Student: The target is a LuxR C-terminal-related transcriptional regulator from Enterobacteriaceae, possibly just one domain of it. Its site is a hydrophobic surface of helices and strands, bordered by loops and charged residues, many of them lysines.

Target sequence: MIIISTDSFLKKGIEELYQGFKAKDLIIFDICGRLYFLDRKMIKTGPVYRNYLHFNHFSIKKSSCLSSLKRVIKGKQWKSAYHQRIKITEREQEVIKLMAQGYNQRKISIILNLGEKAISYYKINALRKKKVKGMPFMILAMNEWDEMMATLKKNHHDMEF

Starting binder, an 82-residue helical minibinder: MEELQKKLEELFKNLNISDEEREKRADKLFDEEEEEFEKELKKSNLSPEEKERKRRNFLFILIILGMYGIMIYEDEKEKAKQ

The predicted pose of the binder on its target:
């Protein structure tokens, strides 16, 4: 198991409780207070892992209360989340990508030939689908995902897939 | 915890039971492990804050093991198609 995180308390706490952990194909990204669960075997071939916006597998908020964490363990949510069907649409991706490049809503409206209300609608839907509070966190998550994926490929190039 | 991981591996490789039965057995394994964890935590001289932190980390480990089990199940299903 590979955990990519700057949260030393989380990593140390996992190691203290389970020193013999052998989930070799499990990868965990810790981005903006959320843990994202990846299958190492899908990294090279899975379009789901291409970028942050395409990722639709399981994730969980680190600040979740104990009862919420227990509901995840007993619930069907984490089982169905491995093959989630809720995806960021093409329009949502276009809006988010242009915002991440620094375009304001008026410029995006001109570029995409959409009203500003429609631009806001696509942004809000994308934020809700990714469970992210706002565009600053979305942009940070997009950048951190790309960095973690690049780091993973560099540091683990010689590992069998 | 090593015994739990081994039992989950065996359980999630078993394609001859229904998904509902597999889920039920997994829930039982997690409940048993949680009971043992709480037993050991109650024996400790840790502060309430440290106990809460250990409970959170324990639940994250169970979630990690659950995701690992699903990965095994999906791999076994793919092998069975060939």
């Amino acid at each position: 198991m590979i955990i990519i995180s700057t949260d030393s308390f989380l990593k140390k706490g996992i190691e203290e409780l389970y020193q013999g952990f052998k989930a070799k194909d499990l990868i965990i990204f810790d981005i903006c207070g959320r843990l994202y669960f990846l299958d190492r075997k899908m990294i090279k071939t899975g379009p789901v892992y291409r970028n942050y916006l395409h990722f639709n597998h399981f994730s969980i908020k680190k600040s979740s209360c104990l009862s919420s964490l227990k509901r995840v363990i007993k619930g069907k949510q984490w089982k169905s989340a491995y093959h989630q069907r809720i995806k960021i649409t093409e329009r949502e991706q276009e809006v988010i990508k242009l915002m991440a490049q620094g375009y304001n809503q008026r410029k995006i409206s001109i570029i995409l030939n959409l009203g500003e209300k429609a631009i806001s609608y696509y942004k809000i839907n994308a934020l809700r689908k990714k469970k992210v509070k706002g565009m600053p966190f979305m942009i940070l998550a997009m950048n951190e995902w790309d960095e973690m994926m690049a780091t993973l490929k560099k540091n683990h190039h010689d590992m069998e897939f | 915890m090593e015994e739990l991981q081994k039992k989950l591996e065996e359980l999630f490789k078993n394609l001859n039971i229904s998904d509902e039965e597999r889920e039920k057995r997994a829930d039982k394994l997690f409940d048993e492990e949680e009971e043992e964890f709480e037993k050991e935590l109650k024996k400790s001289n840790l502060s309430p804050e440290e106990k809460e932190r250990k409970r959170r980390n324990f639940l994250f480990i169970l979630i990690i093991l659950g995701m690992y089990g699903i990965m095994i199940y999906e791999d076994e299903k793919e092998k069975a198609k060939q």

Tutor: The structures and all effects on binding discussed here come from computational prediction, and none is measured.

Student: In the binder's third helix, Arg56 hydrogen-bonds to the backbone of target Lys62 and Ser64. What happens with glutamate in place of Arg56?

Tutor: That variant scores far below the parent sequence, meaning the best design so far. Glutamate only grazes target Ser64 and Leu69, probably because it is shorter and cannot donate hydrogen bonds to backbone carbonyls.

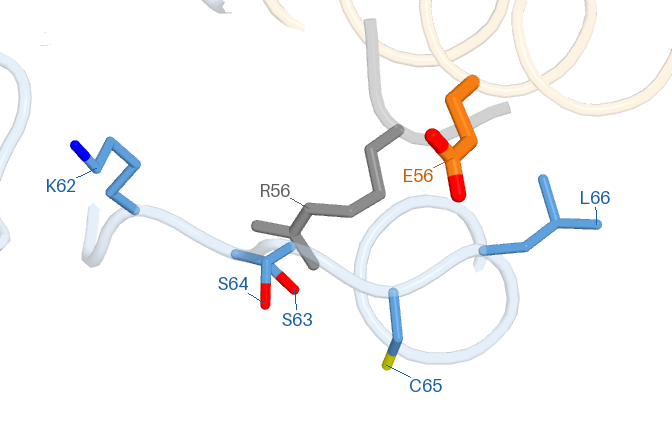
Glutamate (orange) in place of binder Arg56 (gray), with target Lys62, Ser64 and their neighbors in blue. The close-ups each come from a single predicted structure, whose polar contacts are dashed; the text goes by what most predictions agree on, which may be fewer bonds.

Student: Binder Glu2 brushes target Gly20, while Leu59 rests against target Leu66, Leu69, Lys70 and Ile73. What about serine in place of Glu2 with phenylalanine in place of Leu59?

Tutor: The pair is predicted to be harmless, but brings no gain and isn't kept. Serine makes no steady contact, and phenylalanine keeps leucine's partners, suggesting this patch tolerates a larger hydrophobic group.

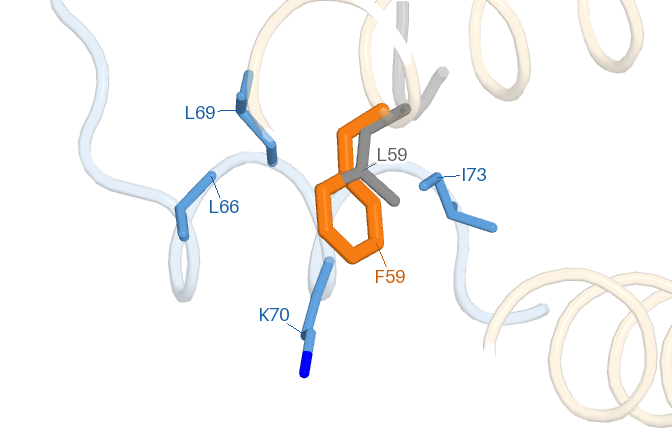
Phenylalanine in place of binder Leu59, with target Leu66, Leu69, Lys70 and Ile73.

Student: And leucine in place of Ile70, which lies against target Trp78 and Tyr82?

Tutor: It scores about level with the parent sequence, so isoleucine stays. Leucine touches both rings and adds target Lys79; either isomer seems to cover these aromatics adequately.

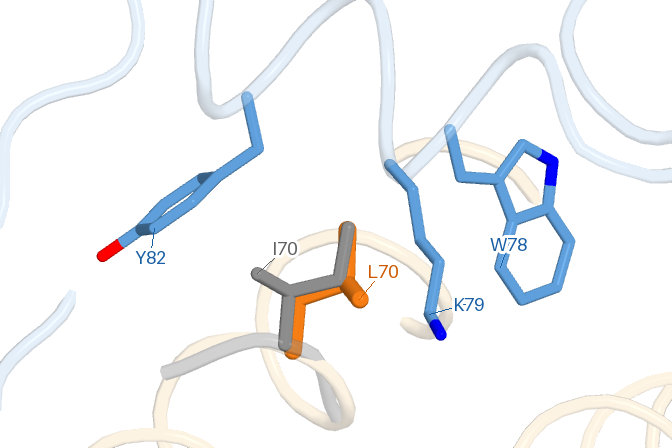
Leucine in place of binder Ile70, beside target Trp78, Lys79 and Tyr82.

Student: In the binder's first helix, Gln5 touches target Lys22 and hydrogen-bonds to its backbone. How does glutamate in place of Gln5 fare?

Tutor: The modelled interaction gets stronger, and the swap is carried forward. Glu5 keeps those contacts, lies against target Tyr18 and Phe21, and adds hydrogen bonds to Tyr18 and the Ala23 backbone. A carboxylate is a good acceptor, which plausibly suits the tyrosine hydroxyl and the loop's backbone amides.

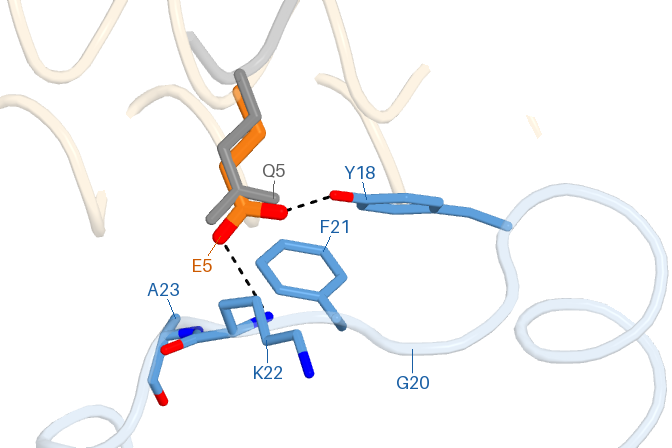
Glutamate in place of binder Gln5, with target Tyr18, Phe21, Lys22 and Ala23.

Student: Asp31, in the binder's second helix, forms a salt bridge with target Lys74. What does proline in place of Asp31 do?

Tutor: It is predicted to destabilize the complex greatly, and the binder can't be placed reliably. Proline removes the charge and probably disrupts the helix too.

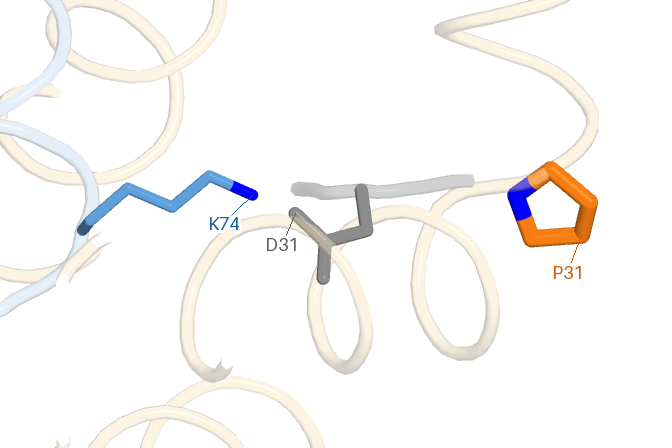
Proline in place of binder Asp31, overlaid on the parent's pose near target Lys74.

Student: Binder Tyr68 leans on target Ala23. What about glutamate in place of Tyr68?

Tutor: This variant is expected to be a stronger binder and becomes the parent sequence. Glu68 still touches Ala23 and now hydrogen-bonds to its backbone, a bond that binder Glu5 gives up. This loop may prefer a flexible acceptor to a bulky ring.

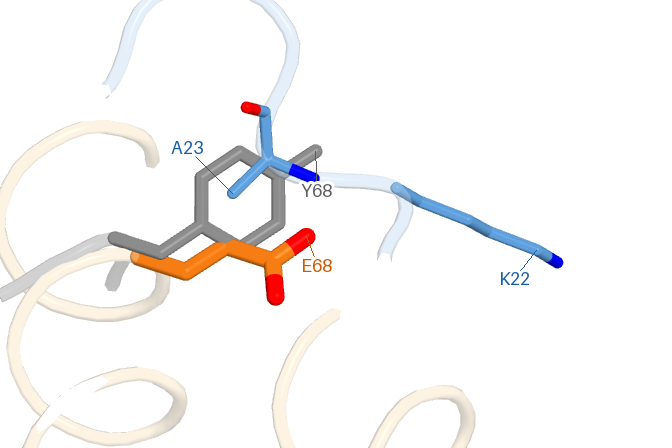
Glutamate in place of binder Tyr68, beside target Lys22 and Ala23.

Student: And glutamine in place of Asn57, which sits against target Gly13?

Tutor: It scores below the parent sequence. Glutamine still touches Gly13, and contacts even appear elsewhere, so the contacts don't explain the drop. The longer side chain may fit less comfortably so near the target's helix.

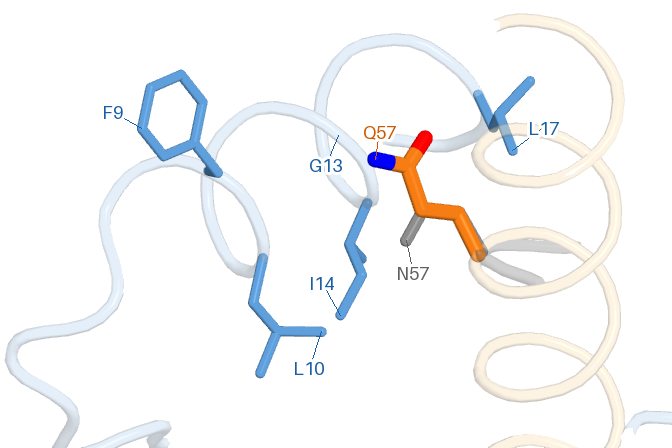
Glutamine in place of binder Asn57, with target Gly13 and surrounding residues.

Student: Binder Arg56 still holds the target backbone, and Asp75 pairs with target Lys41 near an acidic patch. Suppose we have alanine in place of Arg56 and glutamate in place of Asp75?

Tutor: Together they are predicted to be very harmful, leaving no trustworthy binding arrangement. Losing arginine's reach and hydrogen bonds is a likely cause, although the swaps can't be separated.

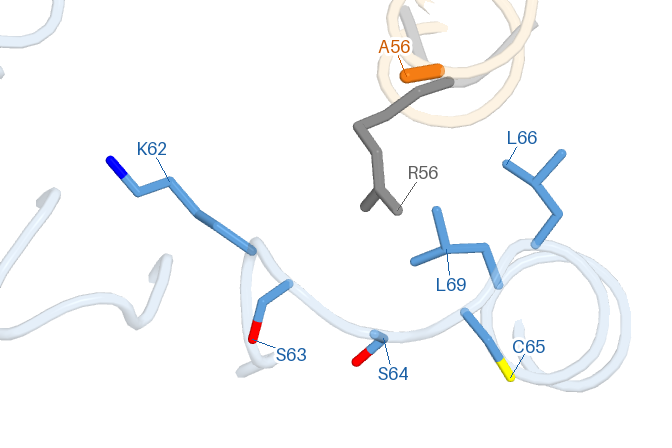
Alanine in place of binder Arg56, overlaid on the parent's pose near target Lys62, Ser64 and Leu66.

Student: What about arginine in place of Glu68, which bonds to the backbone of target Ala23?

Tutor: The modelled interaction gets much weaker. Arginine forms a salt bridge with target Asp25, but the Ala23 bond goes, and binder Glu5 loses hold of target Lys22. The new charge pair apparently can't compensate for the loosened grip on this loop.

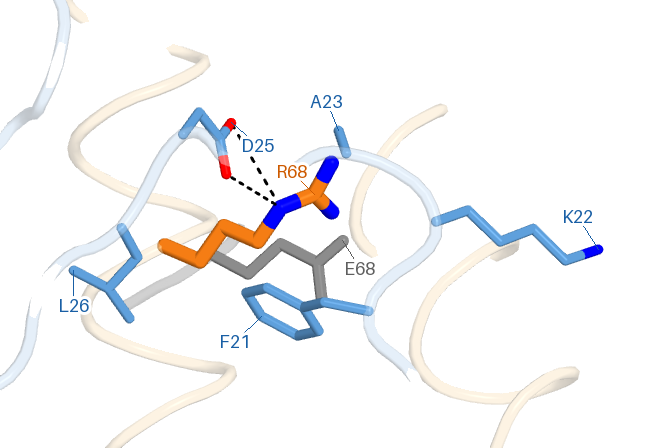
Arginine in place of binder Glu68, with target Lys22, Ala23 and Asp25.

Student: In the current parent sequence, Glu23 touches target Gly75 and Trp78 and pairs with Lys79. How does methionine in place of Glu23 compare?

Tutor: It is expected to be a weaker binder. Methionine preserves the packing but loses the salt bridge, which suggests the charge is useful here.

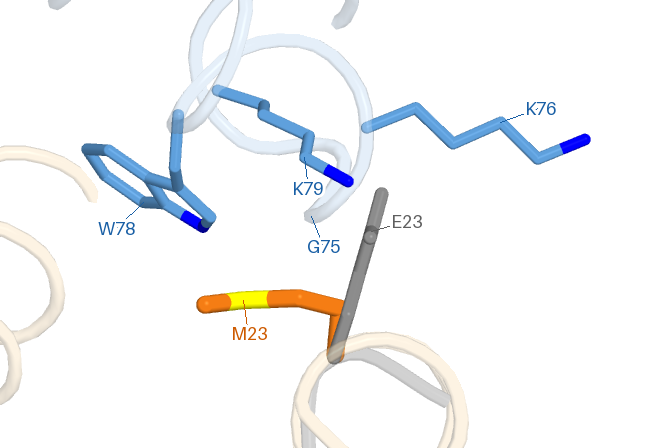
Methionine in place of binder Glu23, near target Gly75, Trp78 and Lys79.

Student: Binder Asp27 touches target Lys74 and bonds to the Gly75 backbone, while binder Ile64 nestles against target Met1, Phe21 and Ile28. What follows from serine in place of Asp27 plus valine in place of Ile64?

Tutor: The variant scores far below the parent sequence, and its position on the target becomes uncertain. Both side chains shrink, so lost polar contacts, looser hydrophobic packing or both could be responsible.

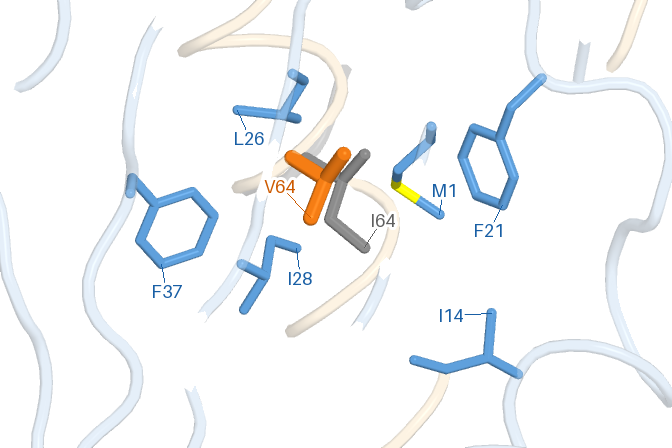
Valine in place of binder Ile64, overlaid on the parent's pose with target Met1, Phe21 and Ile28.

Student: And leucine in place of Glu34, the salt-bridge partner of target Lys70?

Tutor: That swap is predicted to destabilize the complex severely. Leucine finds no lasting partner, and the bridge from binder Lys54 to target Glu16 also disappears. This edge of the site seems to call for a negative charge.

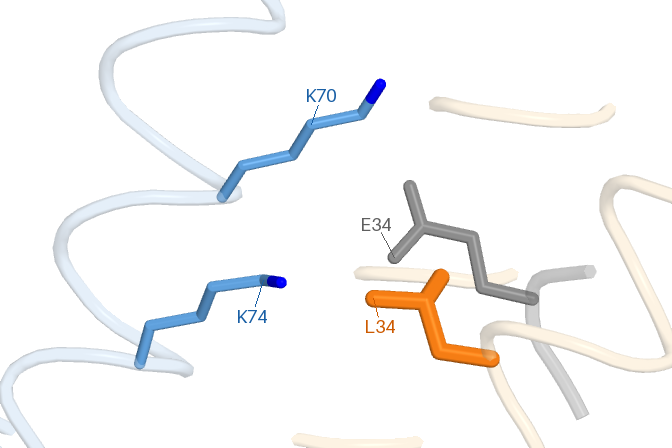
Leucine in place of binder Glu34, near target Lys70 and Lys74.

Student: Binder Phe30 touches target Ile73, and Arg56 has its backbone bonds to target Lys62 and Ser64. What about tyrosine in place of Phe30 with tryptophan in place of Arg56?

Tutor: The combination is predicted to be helpful, and both swaps enter the parent sequence. Tyr30 stays on Ile73. Trp56 keeps the Ser64 bond and lies against target Lys62, Leu66 and Leu69, while binder Phe60 trades target Lys62 and Leu69 for Ile14 and Phe37. Tryptophan offers a hydrogen-bond donor on a broad hydrophobic ring, which may explain the gain, but neither swap is seen alone.

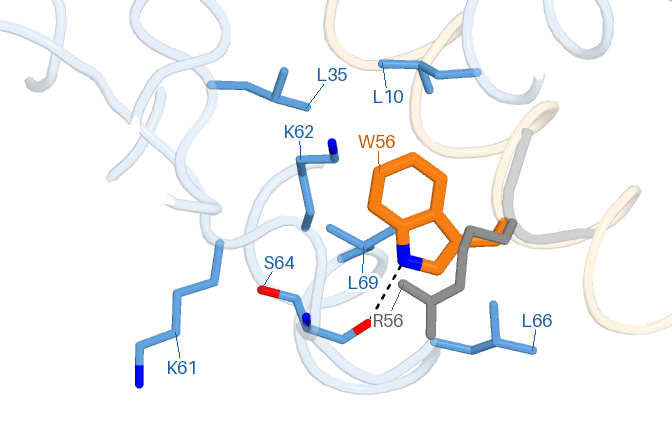
Tryptophan in place of binder Arg56, with target Lys62, Ser64, Leu66 and Leu69.

Student: Given those Trp56 contacts, and binder Leu65 resting on target Phe21, what happens with tyrosine in place of Trp56 and proline in place of Leu65?

Tutor: The modelled interaction gets far weaker, with no dependable placement. Proline probably distorts the main binding helix, so this says little about tyrosine by itself.

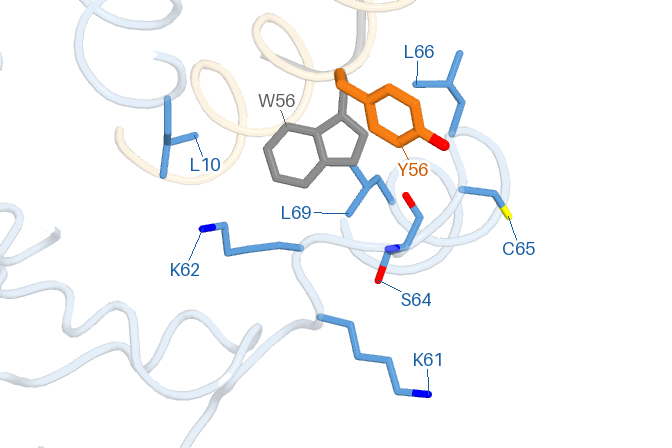
Tyrosine in place of binder Trp56, overlaid on the parent's pose near target Lys62, Ser64 and Leu66.

Student: The binder's Phe58 only skims target Leu17. What about threonine in place of Phe58?

Tutor: It scores far below the parent sequence, and no clear binding mode emerges. So light a contact doesn't explain that. Phenylalanine may support the binder's own fold, and threonine is also less suited to a helix.

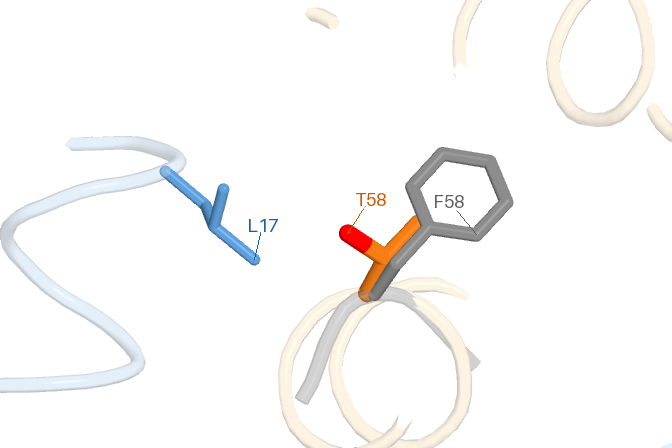
Threonine in place of binder Phe58, overlaid on the parent's pose beside target Leu17.

Student: Which design comes out best overall?

Tutor: The one carrying Glu5, Tyr30, Trp56 and Glu68. It scores far above the starting binder, and its interface is predicted with confidence.

Its sequence: MEELEKKLEELFKNLNISDEEREKRADKLYDEEEEEFEKELKKSNLSPEEKERKRWNFLFILIILGMEGIMIYEDEKEKAKQ

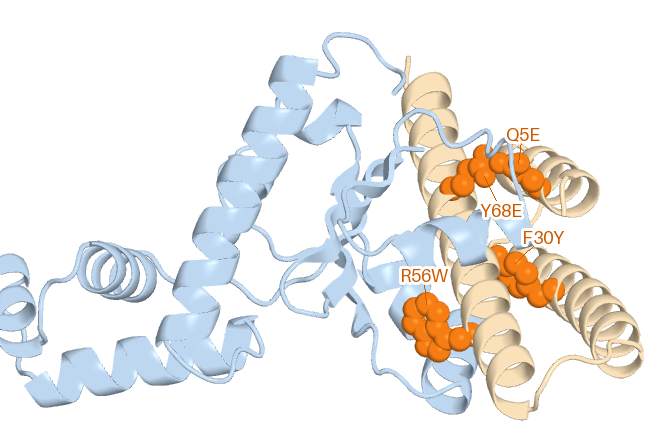
The whole final complex, with the target pale blue, the binder pale orange and side chains that differ from the start as orange spheres.

Student: So what does this target want from a binder?

Tutor: The predictions favor a helix with a hydrophobic face. Binder Leu59, Phe60, Ile61, Ile63, Ile64 and Met67 cover the surface around target Ile14, Phe21, Phe37, Leu69 and Ile73, and binder Ile70 extends it to target Trp78 and Tyr82. Positions 59 and 70 tolerate the hydrophobic alternatives tried.

Around that core, they favor glutamates at binder positions 5 and 68 for the backbone of target Lys22 and Ala23, and a large hydrogen-bond donor at 56 for target Ser64, with tryptophan alongside Tyr30 scoring best. They also favor keeping acids at binder positions 23, 31 and 34, facing the target's lysines.

They weigh against proline in these helices, glutamate at 56, arginine at 68, glutamine at 57 and shortening 27 and 64 together. They also favor retaining the binder's Phe58, despite how little of the target it touches.